# Designing a minibinder for a Streptomyces oxidase family protein

The target is a pyridoxamine 5'-phosphate oxidase family protein from an unclassified Streptomyces, or possibly one domain of it.

Target sequence: MSRATVELPAGTRAFLTSPRTATLTTLRPDGTPHVTPVHFTFDATTGLVRVTTRAAARKARNVSAGGPAARVALCQADGFRWVTLEGRAAVTDDPACLAEAVRRYTARYRTAPPTPLDLVVVEIAVDRVLSLNL

The binder begins as a helical protein of 66 residues.

Starting sequence: MNEAVAELVAKIKKATAKFKAVQASGKYSDEEKAAYARLFVVQVKHNVNFYLDTEEKKKEFQEWLQ

Co-folded model of the target and the binder:
Amino acid sequence: MSRATVELPAGTRAFLTSPRTATLTTLRPDGTPHVTPVHFTFDATTGLVRVTTRAAARKARNVSAGGPAARVALCQADGFRWVTLEGRAAVTDDPACLAEAVRRYTARYRTAPPTPLDLVVVEIAVDRVLSLNL
Amino acid sequence: MNEAVAELVAKIKKATAKFKAVQASGKYSDEEKAAYARLFVVQVKHNVNFYLDTEEKKKEFQEWLQ
């Protein structure tokens, strides 16, 4: 059985084009949640969310510690409208992935992200979408 | 050596080694190598500016470069 890529309703896709700050929830090794604001990009063609961060950041370490089973949630909200994108996450420092994340970030937010020497990308393969008022 | 300057030097050495390995690798296209080279330059500039926030630190770093 093959799975289709996540299909987003038109209202949800339109909402996600707005370059807002979202929250990203990751789990610490002890299972407690870590939640911080992030900038992100979402590629509807592949279902992939990208979050640039530092390798030493708690969110990156949480995802790395969770291994292949690491699940995360990213929520963009505006008043009563919101969408949560959930999926499995991994951290990469692959040069091609870094360059692609920076390009997409710049396109969405109209400015380059911070690019520390230990820059990594948290890539989230979205497999579940929750939303309201979109 | 100032602690911030020592940290920057260590980070630049590590990043330069990775950069050289990527450029020598057969894993990446010429376009991917060029994109990474542009990113590497921006990364180094950003970190130099972040860590070298006094003239004393800048002088110490310049001495290391020579």
């Amino acid at each position: 059985m093959s799975r289709a890529t996540v299909e987003l309703p038109a209202g949800t896709r339109a909402f996600l084009t707005s370059p807002r700050t979202a929250t990203l929830t990751t789990l610490r090794p002890d299972g407690t949640p870590h939640v911080t604001p992030v900038h992100f990009t979402f590629d509807a063609t592949t279902g992939l969310v990208r979050v640039t961060t530092r390798a030493a950041a708690r969110k990156a370490r949480n995802v790395s510690a969770g291994g292949p089973a690491a699940r995360v949630a990213l929520c963009q909200a505006d008043g009563f409208r919101w969408v949560t994108l959930e999926g499995r996450a991994a951290v990469t420092d692959d040069p091609a992935c870094l360059a692609e994340a920076v390009r997409r970030y710049t396109a969405r937010y109209r400015t380059a992200p911070p690019t520390p020497l230990d820059l990594v990308v948290v890539e989230i393969a979205v497999d579940r979408v929750l939303s309201l008022n979109l | 050596m100032n602690e911030a300057v020592a940290e920057l030097v260590a980070k630049i050495k590590k990043a330069t080694a990775k950069f050289k390995a990527v450029q020598a690798s057969g894993k990446y296209s010429d376009e991917e190598k060029a994109a990474y080279a542009r990113l590497f330059v921006v990364q180094v500039k950003h970190n130099v500016n972040f860590y070298l926030d006094t003239e004393e630190k800048k002088k110490e770093f310049q001495e290391w470069l020579q």

The site spans a target helix (Pro95 to Val102), the loop before it (Asp93, Asp94), a second loop (Pro114 to Asp118), and the strand residues Arg54 and Leu119. All structures and shifts in binding here come from computation, and none is measured. Each round makes changes to the best binder so far, called the parent sequence.

## The binder's loop and first helix

Round 1. What happens to binding in the Tyr28→Leu variant?

Result: It likely goes down. This binder loop position trades an aromatic ring and hydroxyl for a smaller, aliphatic side chain. Neither version is placed reliably on the target, so contacts cannot explain the decline.

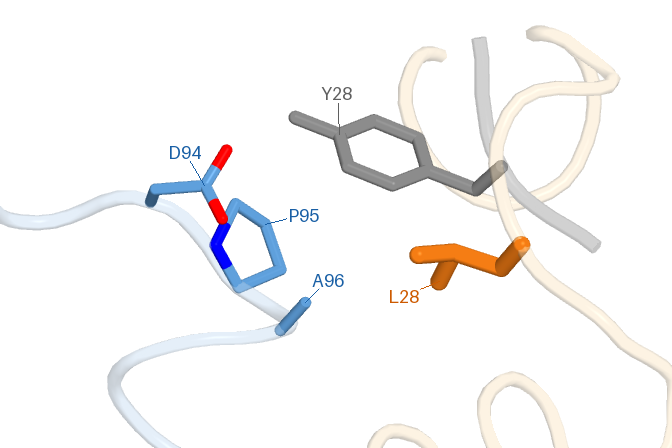
Tyr28→Leu near target Asp94, Pro95 and Ala96, with the old side chain gray, the new one orange and target residues blue. Only one of the repeated predictions is pictured each time, with dashes for its possible hydrogen bonds; the text counts only contacts that most of the models share.

Round 2. Compared with the parent sequence, does Tyr28→Phe with Asn49→Asp improve binding?

Result: No, predicted binding declines. The loop loses a hydroxyl and helix 2 gains a negative charge. Placement remains uncertain, and neither change can be blamed alone.

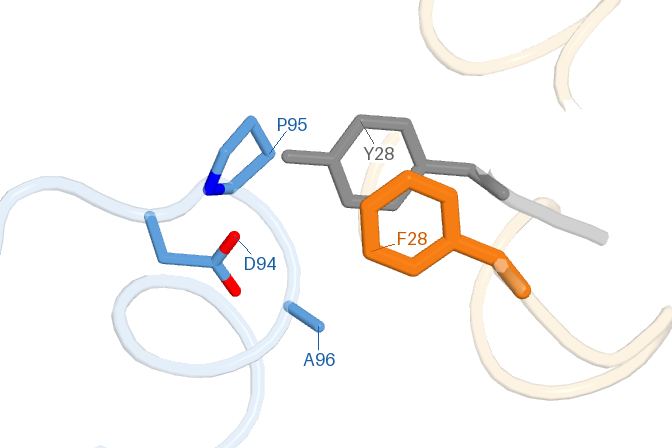
Tyr28→Phe near target Asp94, Pro95 and Ala96.

Round 3. Does Lys11→Phe weaken or strengthen the binder's grip?

Result: It greatly strengthens the predicted grip, and the change is kept. The binder now settles into a definite position, with Phe11 of helix 1 resting against target Leu117. An aromatic ring probably covers that greasy side chain better than a flexible, charged lysine can.

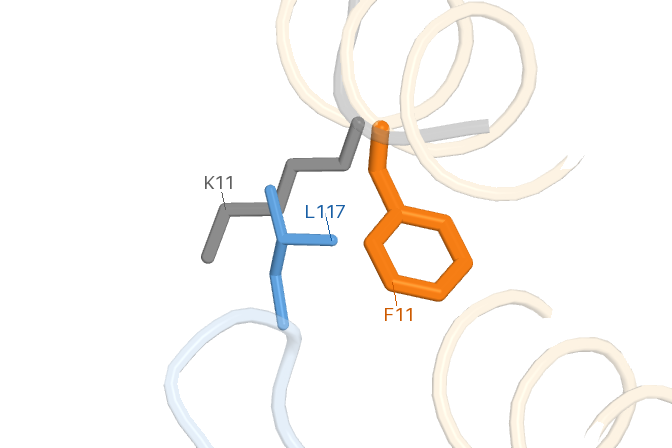
Lys11→Phe near target Leu117.

## The binder's second helix

Round 4. Does Val42→Ala make this a better binder?

Result: No, a much worse one in the prediction. Val42 grazes target Ala112 and Thr115, while the smaller alanine reaches only Thr115. Losing so light a contact hardly explains so large a drop.

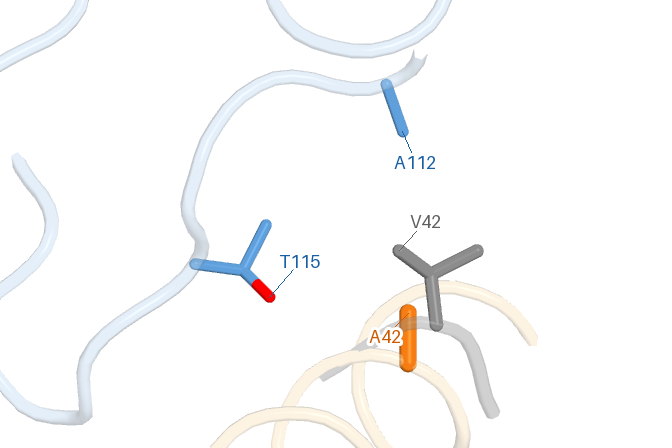
Val42→Ala near target Ala112 and Thr115.

Round 5. Is binding diminished in the Asn47→Ser variant?

Result: Yes, it is predicted to be greatly diminished. Asn47 hydrogen-bonds to the backbone of target Thr115. Serine may be too short to reach the target's backbone, and the binder's placement becomes uncertain.

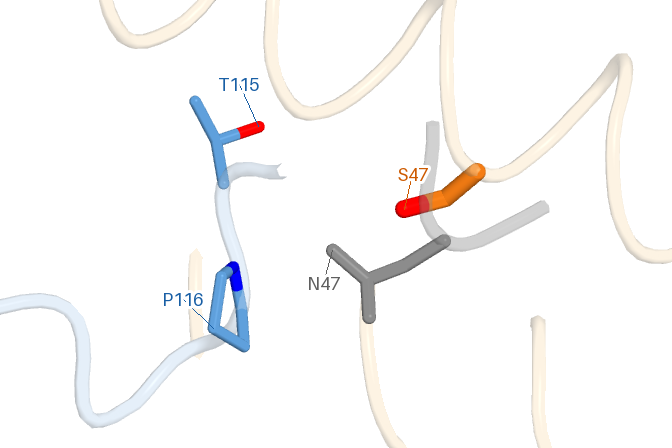
Asn47→Ser near target Thr115 and Pro116.

Round 6. What happens to binding with Ala35→Val?

Result: It likely falls steeply. Ala35 brushes Ala99 on the target helix, but with valine no reliable arrangement emerges. The branched side chain may crowd the gap, and it also favors helices less than alanine does.

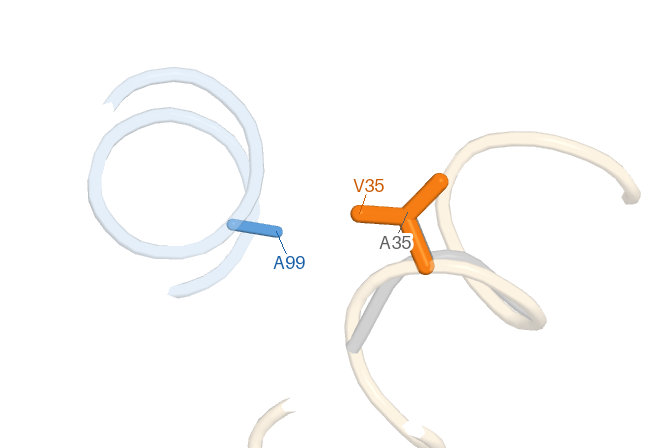
Ala35→Val near target Ala99.

Round 7. Does the Asn47→Asp version bind better than the parent sequence?

Result: Yes, predicted binding improves, and the change is carried forward. In place of asparagine's hydrogen bond to the target's Thr115 backbone, aspartate bonds to the Leu117 backbone, lies against Pro116 and Leu117, and forms a salt bridge with Arg54. These gains apparently outweigh the nearby negative charge of target Asp118.

Other contacts shift too. Binder Phe11 reaches target Asp118, Ala15 meets Leu117, and Lys18 bonds to the Asp93 backbone. Meanwhile, binder Tyr28 and Glu32 leave target Ala96, and Leu39 leaves Ala99.

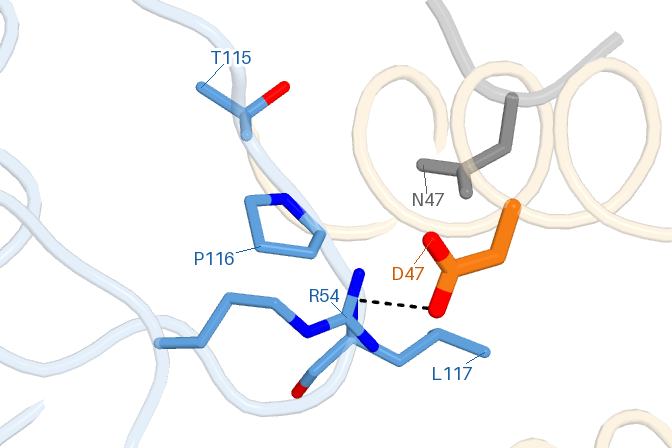
Asn47→Asp near target Arg54, Thr115, Pro116 and Leu117.

Round 8. Does Asp30→Glu loosen or tighten the grip?

Result: Neither, the modelled grip is essentially unchanged, so the parent sequence stands. The change lengthens the side chain but preserves its charge, and neither residue makes a lasting contact with the target.

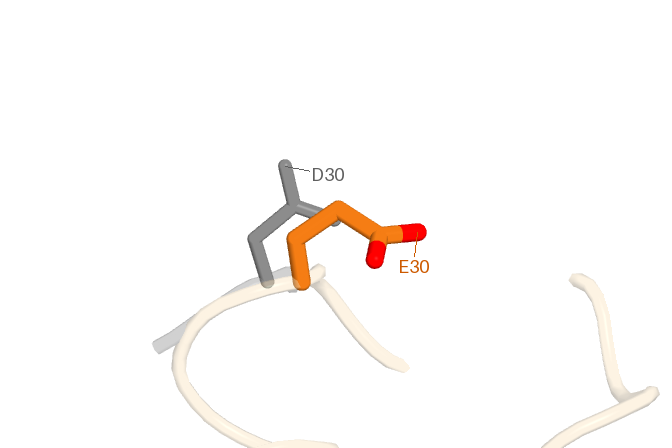
Asp30→Glu, with no target residue close enough to be drawn.

## The face of the binder's first helix

Round 9. Does Lys18→His make the binder better?

Result: No, it is predicted to be much worse. Lys18 forms a salt bridge with target Asp93, hydrogen-bonds to its backbone and leans on Pro95. Histidine, shorter and mostly uncharged, probably cannot do all three, and the binder no longer docks convincingly.

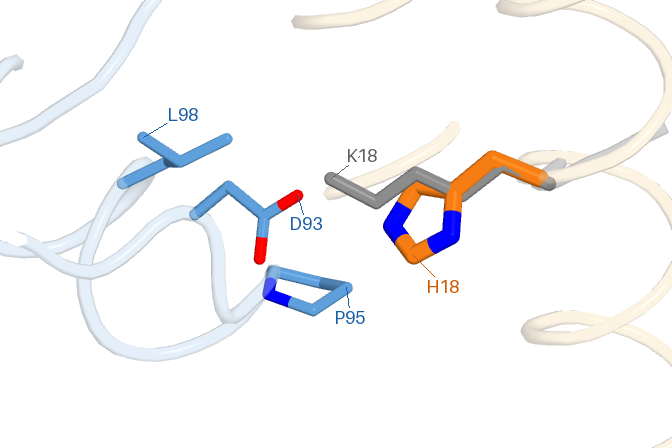
Lys18→His near target Asp93, Pro95 and Leu98.

Round 10. Is binding diminished by Ala15→Gly together with Glu60→Gln?

Result: No, it is predicted to be enhanced, and both changes are kept. Ala15 presses on target Leu117, whereas glycine only skims it, and binder Phe40 now reaches that leucine. Removing the methyl group may let Leu117 settle among larger side chains. Position 60, in helix 3, loses a charge and has no persistent target contact in either form. Neither change is tested alone, so the credit cannot be assigned.

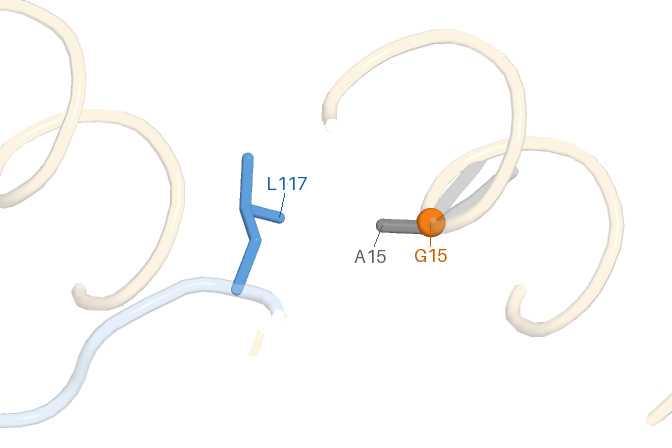
Ala15→Gly near target Leu117.

Round 11. What happens to binding in the Val22→Ile variant?

Result: It likely drops sharply. Val22 sits against target Pro95, while the isoleucine version finds no dependable placement. Since the two differ by a single carbon, the fit here seems to be tight.

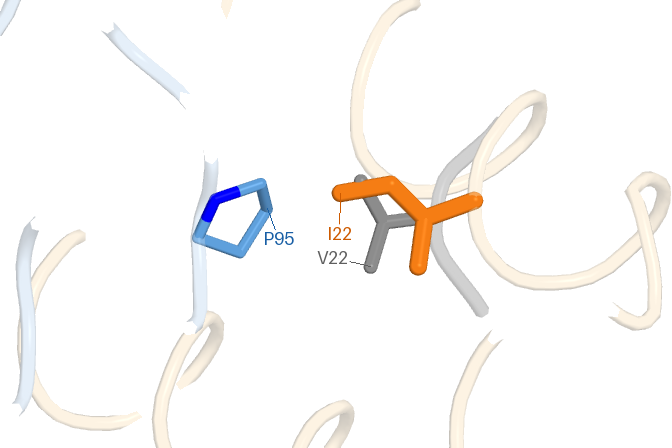
Val22→Ile near target Pro95.

## Across the binder's first and second helices

Round 12. Compared with the parent sequence, does Gln43→Ile improve binding?

Result: No, computed binding declines steeply. Gln43, in helix 2, lies along target Thr115, Pro116 and Leu117 and hydrogen-bonds to the Pro116 backbone. Isoleucine's side chain cannot make that bond, which may be why the complex becomes poorly defined.

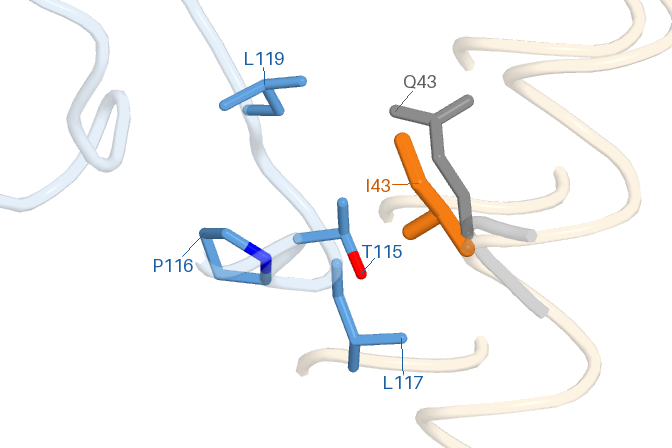
Gln43→Ile near target Thr115, Pro116, Leu117 and Leu119.

Round 13. Does His46→Ile weaken or strengthen the hold on the target?

Result: It greatly weakens the predicted hold. His46, a turn further along helix 2, rests on target Pro114, Thr115 and Pro116. With isoleucine the docking is uncertain, suggesting that a compact, flat ring suits this proline-rich surface better than a branched chain.

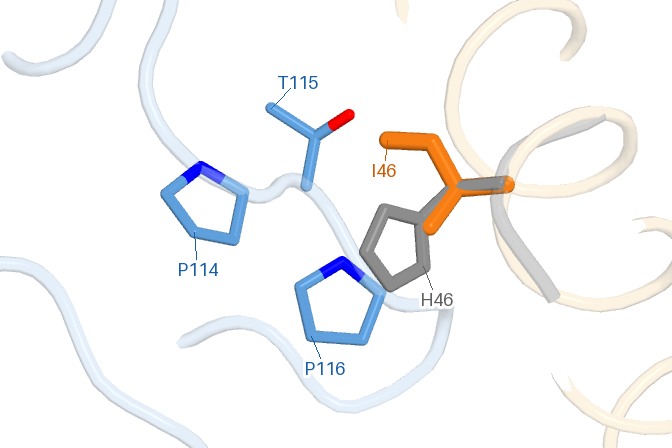
His46→Ile near target Pro114, Thr115 and Pro116.

Round 14. Does Lys18→Glu make this a better binder?

Result: No, a far worse one is expected. Glutamate puts a negative charge where lysine pairs with target Asp93, and the binder loses its clear placement. Together with the histidine result, this points to a need for a long, positive side chain.

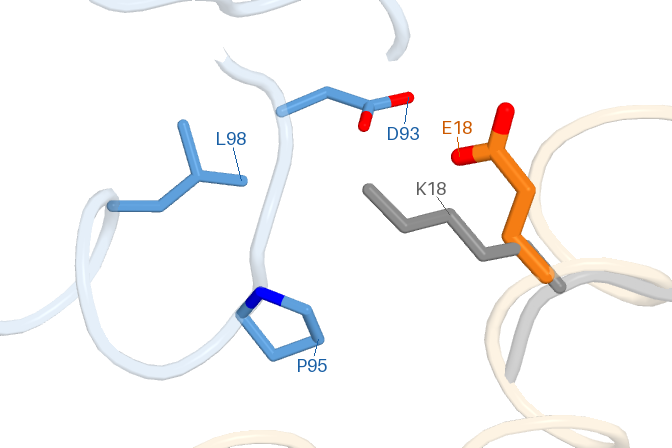
Lys18→Glu near target Asp93, Pro95 and Leu98.

Round 15. Is binding diminished when Asp30→Glu is combined with Val42→Ala?

Result: No, modelled binding is enhanced, and both changes enter the parent sequence. Position 30 still makes no lasting target contact, and position 42 grazes target Thr115 as either valine or alanine. Elsewhere, binder Tyr28 regains target Ala96 and Leu39 meets Leu119, hinting at a small adjustment in fit.

Tried singly on earlier parent sequences, Asp30→Glu is predicted to be neutral and Val42→Ala very harmful. The reversal may come from the pairing or from the changes kept in between, so a change's value depends on its context.

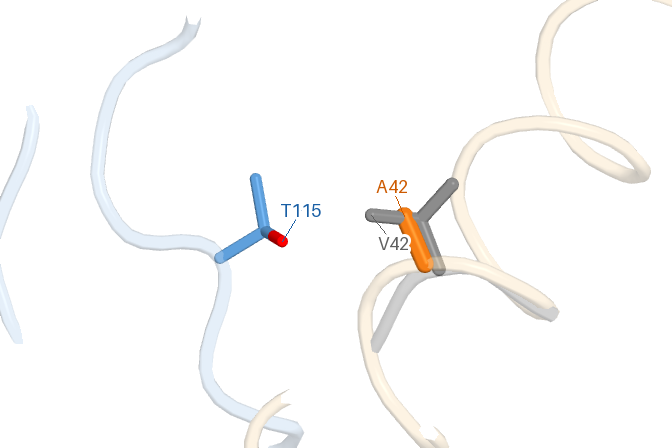
Val42→Ala near target Thr115.

Round 16. What happens to binding with Ile12→Arg?

Result: It likely goes down a long way. Both residues only brush target Leu117 from helix 1, but binder Leu39 loses its contact with target Leu119. A long, charged side chain may disturb the hydrophobic packing nearby.

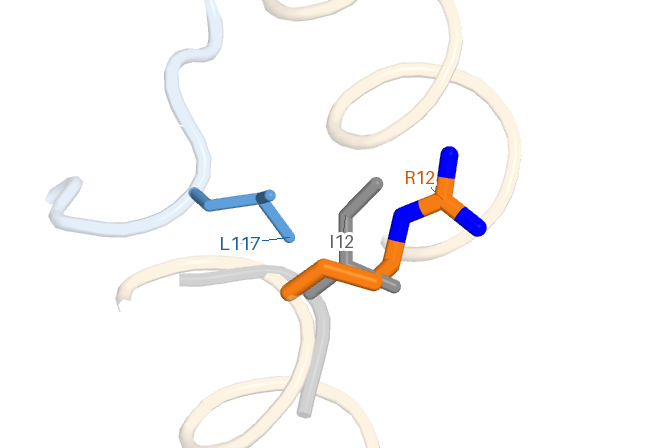
Ile12→Arg near target Leu117.

Round 17. Does Val22→Tyr with His46→Tyr bind better than the parent sequence?

Result: No, predicted binding declines sharply. Bulkier rings replace the valine on target Pro95 and the histidine on Pro114 to Pro116, and no trustworthy arrangement remains. Crowding at either position is plausible, but their effects cannot be separated.

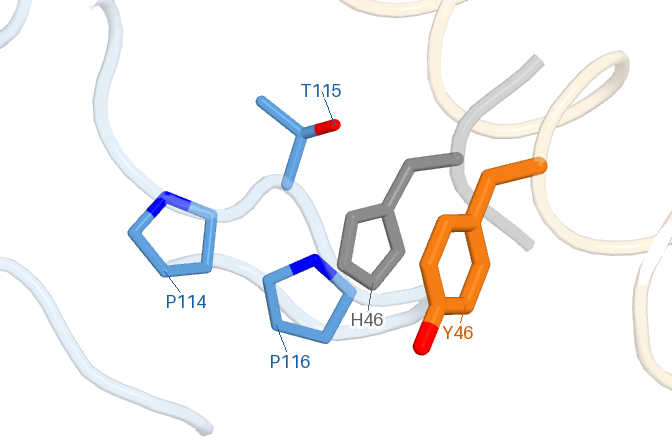
His46→Tyr near target Pro114, Thr115 and Pro116.

Round 18. Does Asp47→Leu weaken or strengthen the grip?

Result: It weakens the computed grip severely. In this parent sequence, Asp47 touches target Pro116 and Leu117 and hydrogen-bonds to the Leu117 backbone, though its earlier salt bridge no longer appears. Leucine is similar in size but cannot form that hydrogen bond, a likely reason the docking becomes unreliable.

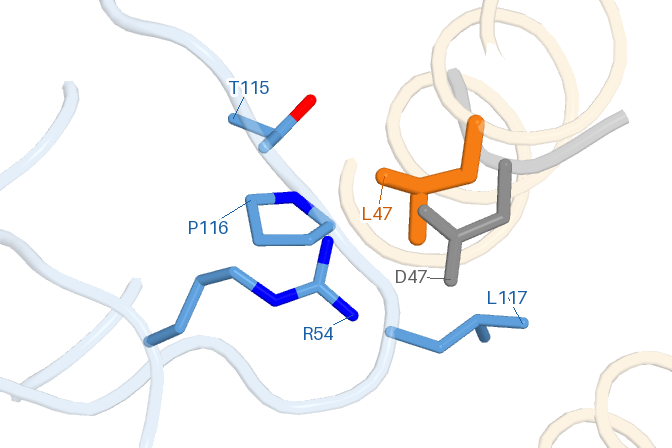
Asp47→Leu near target Arg54, Thr115, Pro116 and Leu117.

Round 19. Does Gln43→Val make the binder better?

Result: No, the prediction is much worse, with no clear placement. Like isoleucine, valine is branched and nonpolar. Both probably lack the reach to follow target Thr115 to Leu117, and neither can replace glutamine's bond to the Pro116 backbone.

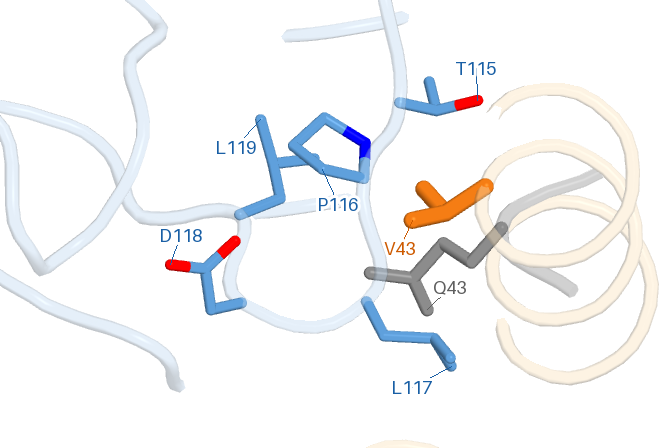
Gln43→Val near target Thr115, Pro116 and Leu117.

## The whole interface

The best design is the one from round 15, carrying Lys11→Phe, Ala15→Gly, Asp30→Glu, Val42→Ala, Asn47→Asp and Glu60→Gln. It is predicted to bind far better than the starting design, through a confidently modelled interface.

Final sequence: MNEAVAELVAFIKKGTAKFKAVQASGKYSEEEKAAYARLFVAQVKHDVNFYLDTEEKKKQFQEWLQ

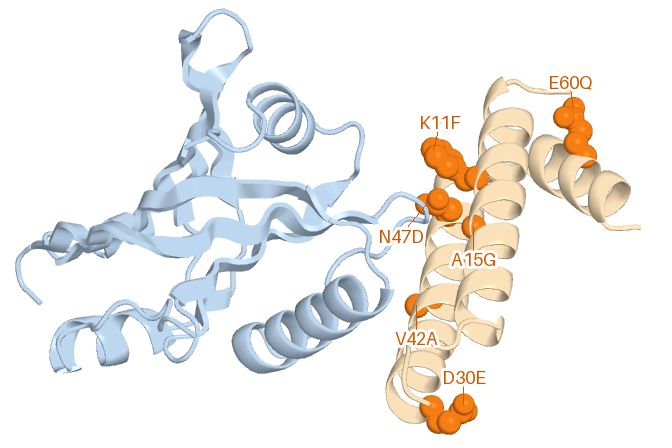
The final complex, with the target pale blue, the binder pale orange and side chains that differ from the start as orange spheres.

The predictions favor hydrophobic cover for target Leu117, supplied by binder Phe11 and Phe40. Along the same target loop, they favor polar side chains that reach the backbone, Gln43 and Asp47, beside the compact ring of His46. Binder Leu39 adds packing against target Leu98, Thr115 and Leu119, and Tyr51 hydrogen-bonds to target Arg54.

At the start of the target helix, the predictions favor a long, positive side chain, binder Lys18, opposite target Asp93. Binder Val22, Tyr28 and Tyr36 surround target Pro95, and Tyr28 also bonds to Asp94. Positions 36, 39, 40 and 51 are never varied, so their roles rest on modelled contacts alone.

In the binder, the predictions argue against extra bulk at 22 or 35, arginine at 12, histidine or glutamate at 18, branched nonpolar residues at 43, 46 or 47, and serine at 47. They support the small residues at 15 and 42 only alongside the changes that accompany them.